Fitting a nanobody to the helices of a DUF2605 protein

A lone histidine sits among the leucines and tryptophans of a helical surface on a DUF2605 domain-containing protein from Synechococcales. Its ring can both stack and hydrogen bond, and it lies within the site addressed here by a 112-residue nanobody. All structures and binding outcomes below come from modelled complexes, not from measurements.

The target sequence is: MGFSSPTPEPQSPGVLLDQLLGSLLDDFSSWFERGLLLLDHCPEAVMPQDQQLILRDHLVQARKELCAATSLRQAAPIPMALEMETLAPWHQLVLSVWNLSAALRRHGVALP

The starting nanobody is: EVQLVESGGGLVQAGGSLRLSCVASGIDISSATMAWYRQPPGNERDWVATIYKEGAIYADSVKGRFTVSRDNAKNTLYLQMNSLEPEDTATYYCWDFKRMIWGQGTLVTVSS

Predicted complex (target, then binder):
């Protein structure tokens, strides 16, 4: 357990996987939070309300999955692996958030 | 200004290989989170692979066949595609995950 700050030793596979997971979770967290914020400012003219509710539901579900993954990572002595059934939809959801952001900009909506 | 330019696409027979390149400017890709997406004809873009500083992750449909890598000296991202199938036919885009910037794409056509 003892950390030694001046020792650059641990580039073991477990450490590299944990660092990868940390970076991944941070990036997705930022995207999903942004998506929810964008929906809060999204007029019907840009995206119909039923489509907004669907996207919001997907973002909320993905954030629950992300929180669960973060909790397991903090609790586990061995880095957990995220399932591809989770990661692939997250990447598609990021694309959906980007599309929403672009549509809001085209319609001149002020974004926080 | 960040720019991404994809190249290396073309016509290839099923079972063949191609290597795609994405030359970046205005950004140091050595520690950037970069991704490959593809857009099959008549469909939306689908995630292919993401490379972090610590490693890479792949969609199930390409795992074991595709490898993403980078050449930091040339500031270039690569996608090595092996054992190509007709379902891999698409325009391939590289993407800067944090800056939300796409390249213009390079077309890959896999014939039977």
């Amino acid at each position: 357990m003892g950390f030694s700050s001046p020792t650059p030793e641990p580039q073991s596979p477990g450490v590299l996987l944990d660092q990868l997971l940390g970076s991944l979770l941070d990036d997705f967290s930022s995207w999903f939070e942004r998506g929810l914020l964008l929906l809060d400012h999204c007029p019907e003219a840009v995206m119909p309300q039923d489509q907004q509710l669907i996207l919001r539901d997907h973002l909320v579900q993905a954030r629950k999955e992300l929180c669960a993954a973060t909790s397991l990572r903090q609790a586990a002595p061995i880095p957990m692996a995220l399932e591809m059934e989770t990661l692939a939809p997250w990447h598609q959801l990021v694309l959906s958030v980007w599309n929403l952001s672009a549509a809001l900009r085209r319609h001149g909506v002020a974004l926080p | 200004e960040v720019q991404l330019v994809e190249s290396g696409g073309g016509l290839v027979q099923a079972g063949g290989s191609l290597r795609l390149s994405c030359v970046a400017s205005g950004i140091d890709i050595s520690s950037a989170t970069m991704a490959w997406y593809r857009q099959p004809p008549g469909n939306e873009r689908d995630w292919v692979a993401t490379i972090y500083k610590e490693g890479a992750i792949y969609a199930d449909s390409v795992k074991g066949r595709f490898t993403v890598s980078r050449d930091n000296a040339k500031n270039t991202l690569y996608l090595q595609m092996n054992s190509l199938e007709p379902e891999d036919t698409a325009t391939y885009y590289c993407w800067d995950f944090k800056r939300m910037i796409w390249g213009q794409g390079t077309l890959v056509t896999v014939s039977s």

Numbering runs sequentially along each chain, without an antibody scheme. Mutations are always in the nanobody, and each mutant is built on and compared with the reference, the best design so far.

Does Y52S with W95Y impair predicted binding? Yes, severely, and no credible complex forms in the model. In the reference, Y52 in CDR2 rests on target L20 and L24, while W95 in CDR3 lies against target W31 and V94. Both replacements offer less hydrophobic surface, a plausible cause, though their effects cannot be separated. Neither is kept.

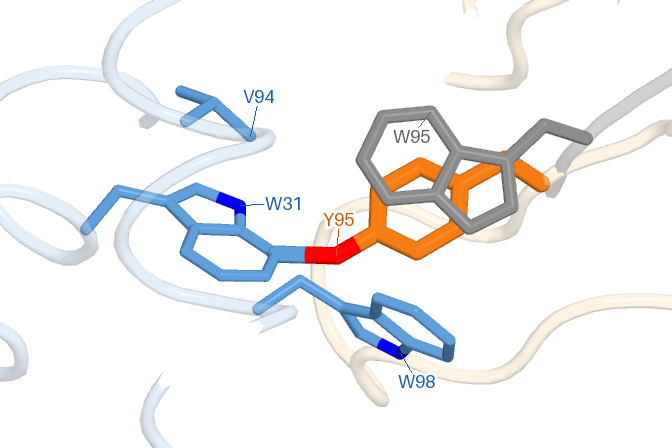
W95Y beside target W31, V94 and W98, with the old side chain gray, the new one orange and target residues blue. Throughout, dashed lines are the polar contacts of just the one model drawn; the discussion ignores those that don't recur across predictions.

True or false: G55M makes the nanobody a weaker binder in the model. False, it becomes stronger. Glycine at this CDR2 position only grazes target L20, whereas methionine reaches P13, L16, L17 and L20. Its flexible, nonpolar side chain probably covers a leucine patch that was going unused. Nanobody I57 also settles against target L20, although F97 loses its packing with target W31. G55M joins the reference.

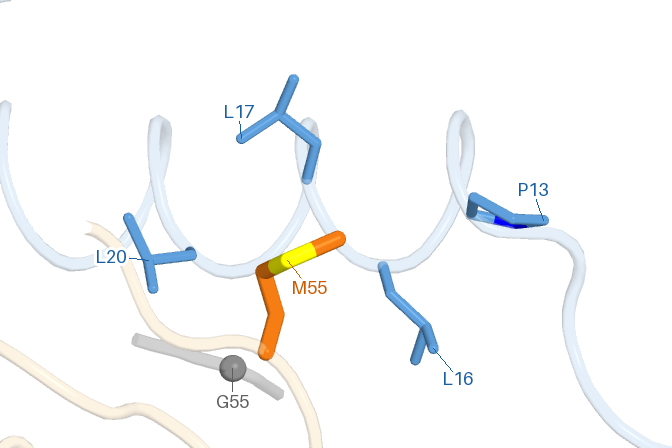
G55M with target P13, L16, L17 and L20.

If Y52V and M100E were made together, would the nanobody lose grip? No, its grip is predicted to tighten. Valine trades the tyrosine's contacts with target Q19, L20 and S23 for a compact fit on L20 and L24. In CDR3, M100 had leaned on target W31; glutamate instead lies along W98, hydrogen bonds to S101 and forms a salt bridge with R105. Either change could supply the gain, and both are kept.

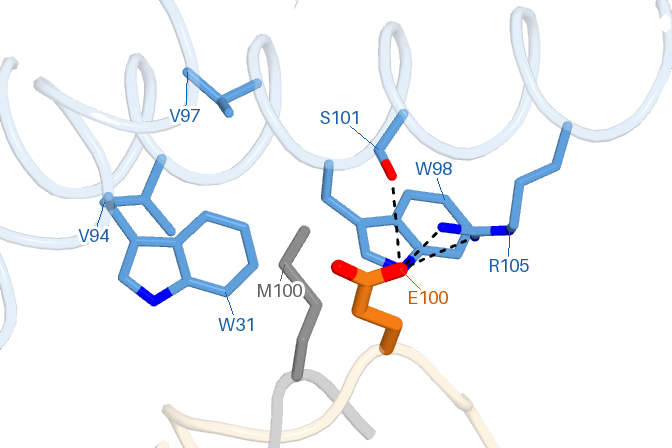
M100E among target W31, W98, S101 and R105.

Is the predicted effect of T50E on affinity enhancing, neutral or detrimental? Strongly detrimental. Threonine in CDR2 hydrogen bonds to target H91, the lone histidine. Glutamate preserves that bond but brings a negative charge close to target D27. With these neighbours around it, repulsion may outweigh anything the longer side chain offers. The reference stands.

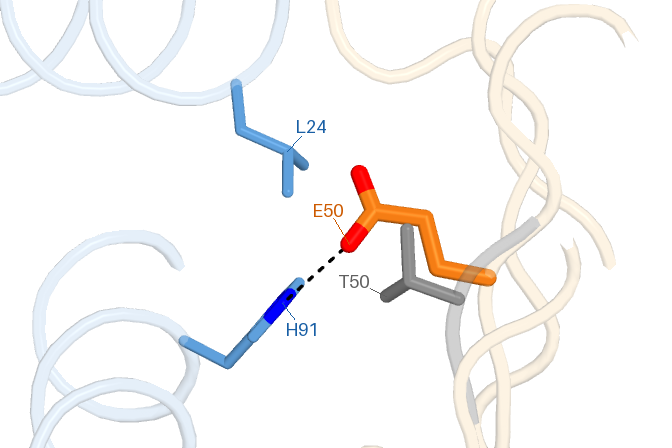
T50E near target L24 and H91.

Does M55V with F97K impair binding? Yes, the prediction is far worse, with no reliable placement on the target. M55 covers target L17, L20 and L21, and F97 in CDR3 nestles among target D27, F28, W31, H91 and V94. Valine shortens the reach of one, and lysine puts a charge in the largely nonpolar seat of the other. Either could be responsible, and both are dropped.

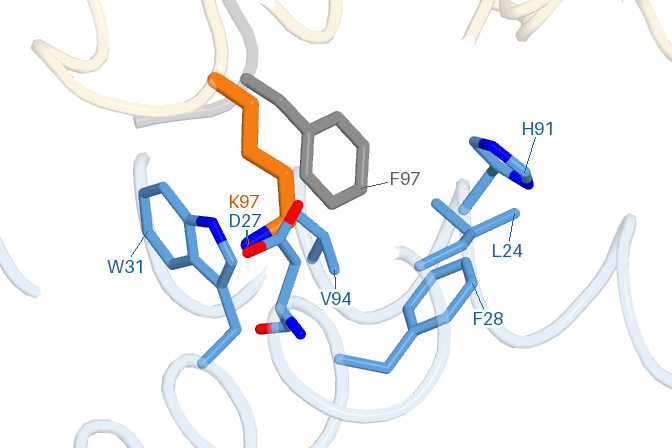
F97K laid onto the reference pose, with target D27, F28, W31, H91 and V94.

True or false: K53G weakens predicted binding. False; it barely shifts. The CDR2 lysine rests against target L20, and glycine hardly reaches it. That contact seems dispensable, perhaps because nanobody V52 and M55 already cover the same leucine. With nothing gained, K53 stays.

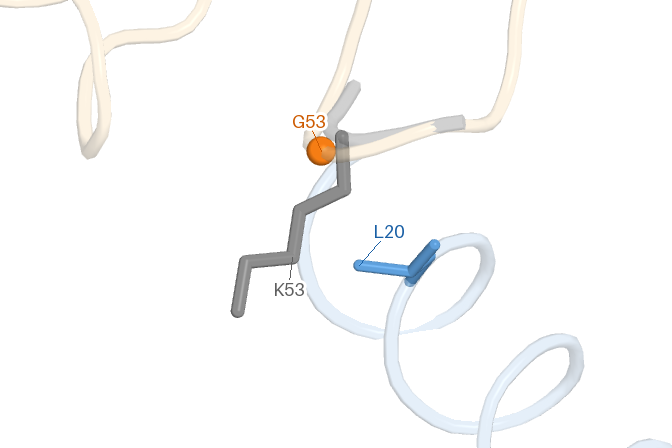
K53G beside target L20.

Would an F97Y mutant lose grip on the target? Yes, its modelled grip loosens. Tyrosine retains the backbone hydrogen bond to target W31 and the contact with H91, but gives up packing against D27, F28, W31 and V94. The added hydroxyl probably sits poorly in this snug, mostly hydrophobic hollow. F97 remains.

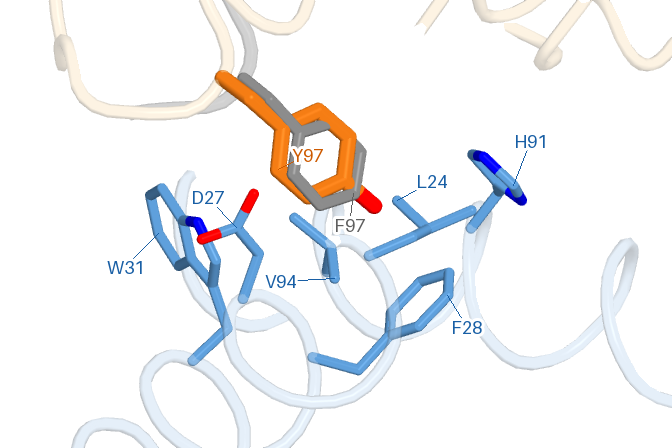
F97Y among target D27, F28, W31, H91 and V94.

Taken together, are S31T, T50E and K53G enhancing, neutral or detrimental? Detrimental, according to the model. Position 31 in CDR1 makes no lasting contact as serine or threonine, and G53 again lets go of target L20. E50 both hydrogen bonds to and packs against target H91. These contacts do not explain the decline, though the earlier single mutants make T50E the likeliest suspect. None is kept.

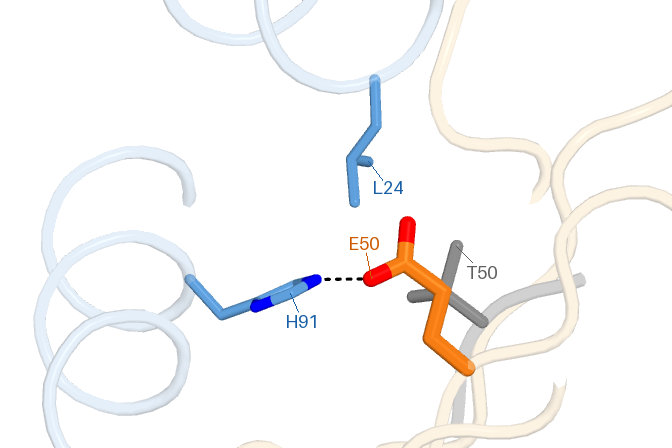
T50E with target L24 and H91.

Does T50S with I57F impair binding? Yes, predicted binding suffers. Serine still bonds to target H91, and the new CDR2 ring packs on target M84, L87, A88 and H91, which isoleucine only brushed. But the nanobody shifts, and its framework loses hydrogen bonds from Y37 to the target H91 backbone and from the R45 backbone to target Q92. The local gain may come at the expense of the overall fit, and the pair is discarded.

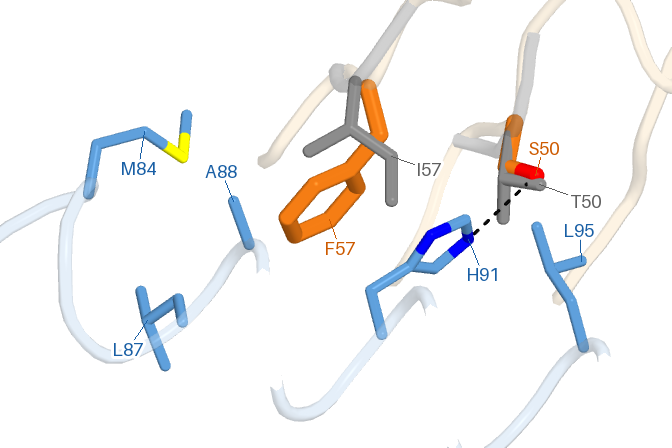
I57F and T50S, with the old binder laid onto the new pose, near target M84, L87, A88 and H91.

True or false: V52L with K98H makes a weaker binder. False; computed binding hardly moves. Leucine holds on to target L20 but not L24, which nanobody M55 now touches. In CDR3, histidine replaces the lysine's salt bridge to target D27 with a hydrogen bond. Each position keeps its general chemistry, which may explain the tolerance. The reference is unchanged.

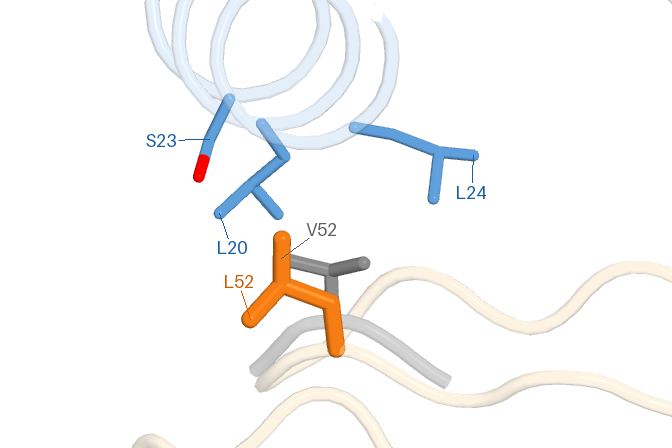
V52L with target L20, S23 and L24.

If F97W were made, would the nanobody lose grip? No, its predicted grip stays about the same. Tryptophan still packs on target D27, F28, W31 and H91 and adds L24, while losing V94 and the backbone bond to W31. The hollow appears to accept a larger ring that preserves most of the packing, but offers no reward for it, so F97 stays.

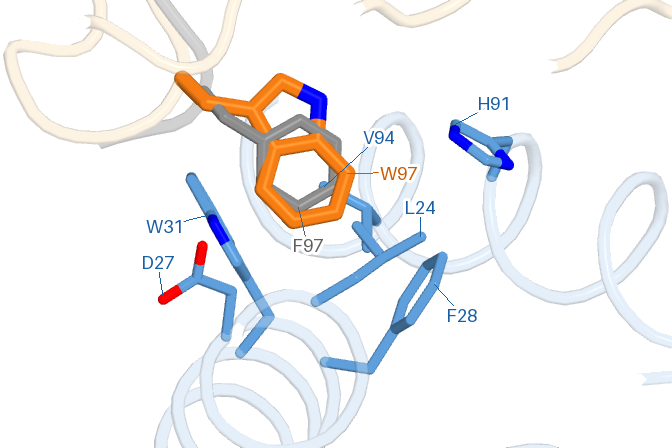
F97W among target L24, D27, F28, W31, H91 and V94.

How does E54D classify: enhancing, neutral or detrimental? Neutral, as modelled. Either acid at this CDR2 position only skims target L20, so shortening it presumably changes little. Nanobody E100 loses a backbone hydrogen bond to target W98 without evident cost. E54 is retained.

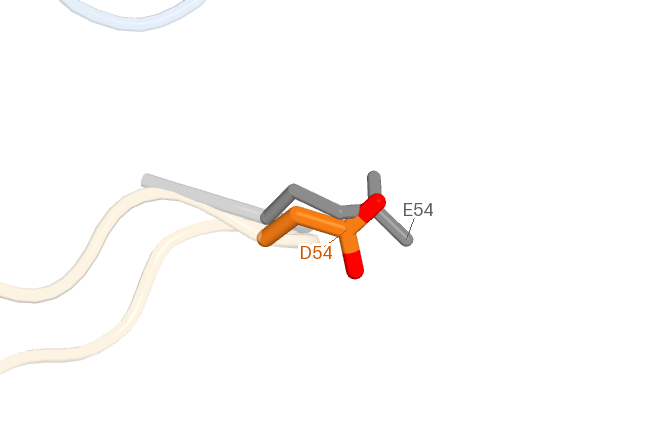
E54D, with no target residue close enough to be drawn.

Do T33I, T50F and F97Y together impair binding? Yes, predicted binding falls sharply, and the model finds no convincing arrangement. T33 in CDR1 hydrogen bonds to target D27, as T50 does to target H91, and neither new side chain can do that. F97Y is already unfavourable alone. The losses may compound, and all three are rejected.

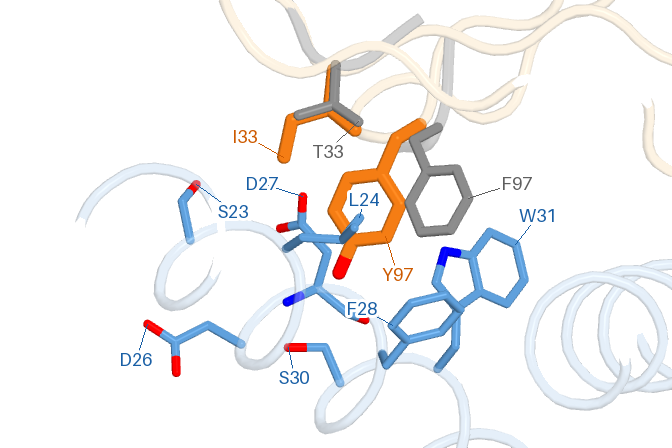
F97Y and T33I laid onto the reference pose, near target L24, D27, F28 and W31.

True or false: K98Y, R99P and I101T together weaken predicted binding. True, it becomes much weaker, with no dependable docking. In this stretch of CDR3, K98 pairs with target D27, R99 grazes target W31 and I101 has no steady partner. Tyrosine removes the salt bridge, and proline may distort the loop that presents F97 and E100, but no single cause is isolated. The reference holds.

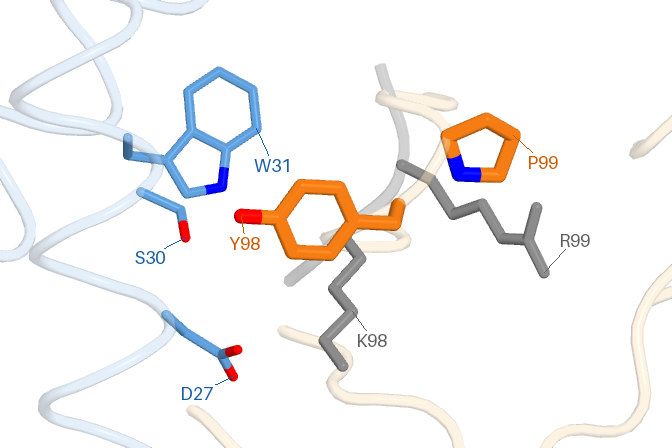
K98Y and R99P near target D27, S30 and W31.

Would a mutant with T33H, T50E and K53G lose grip? No, its grip is expected to tighten. H33 keeps the threonine's hydrogen bond to target D27 and adds packing on L24. E50 keeps the bond to target H91 and packs on both L24 and H91, while G53 largely releases target L20. In the framework, Y37 moves its bond from the backbone of target H91 to the side chain, and D46 gains a bond to target Q92 as W47 loses one.

The unfavourable S31T, T50E and K53G mutant shares two of these mutations, which suggests that H33 helps accommodate the glutamate, perhaps by tempering its repulsion with target D27. T33H is not tested alone, however. All three enter the reference.

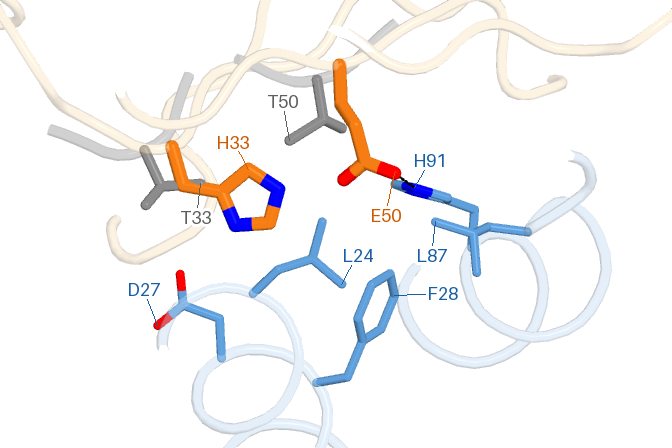
T50E and T33H with target L24, D27, F28 and H91.

Is the reversion E50T enhancing, neutral or detrimental? Detrimental to predicted affinity. Threonine still bonds to and touches target H91 but no longer packs on L24, and the new links from nanobody Y37 to target H91 and from D46 to target Q92 disappear. Alongside H33 and G53, then, the model prefers glutamate, the very residue it penalizes in the earlier setting. E50 stays.

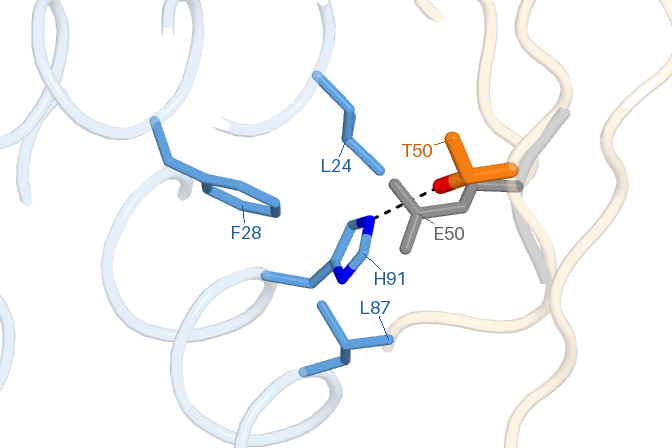
E50T with target L24, F28, L87 and H91.

The best design carries T33H, T50E, Y52V, K53G, G55M and M100E. It is predicted to bind far better than the start, through a confidently modelled interface.

Its sequence is: EVQLVESGGGLVQAGGSLRLSCVASGIDISSAHMAWYRQPPGNERDWVAEIVGEMAIYADSVKGRFTVSRDNAKNTLYLQMNSLEPEDTATYYCWDFKREIWGQGTLVTVSS

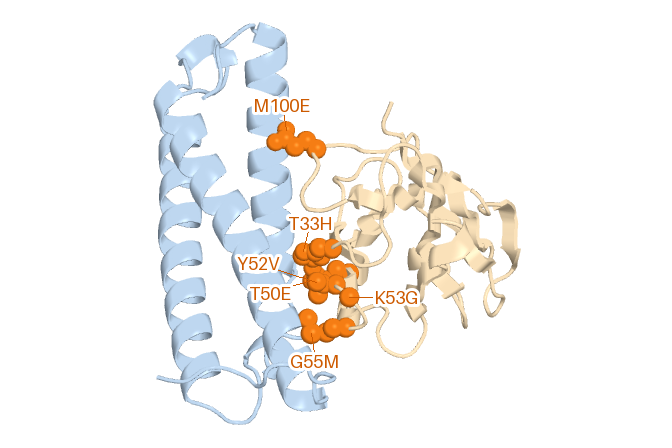
The whole final complex, with the target pale blue, the binder pale orange and side chains that differ from the start as orange spheres.

The predictions favor hydrophobic cover for the target's leucines and tryptophans. A long nonpolar side chain at nanobody position 55 spans target L17, L20, L21 and L24, helped by valine or leucine at 52. Phenylalanine or tryptophan at 97 fills the space by target F28, W31 and H91, while nanobody W95 and W102 together cover target W31, V94, L95 and W98.

The polar residues of the target call for matching partners: hydrogen bond donors or positive charge at nanobody 33 and 98 for D27, and glutamate at 100 for S101 and R105. Target H91 and Q92 are held by nanobody position 50 and framework residues Y37, R45, D46 and W47. Positions 53 and 54 seem forgiving.

The models argue against tyrosine at 97, and against combinations that shrink the hydrophobic anchors, put proline in CDR3 or shift the framework away from its hydrogen bonds. They also argue against glutamate at 50 on its own: it is favored only with histidine at 33 and glycine at 53.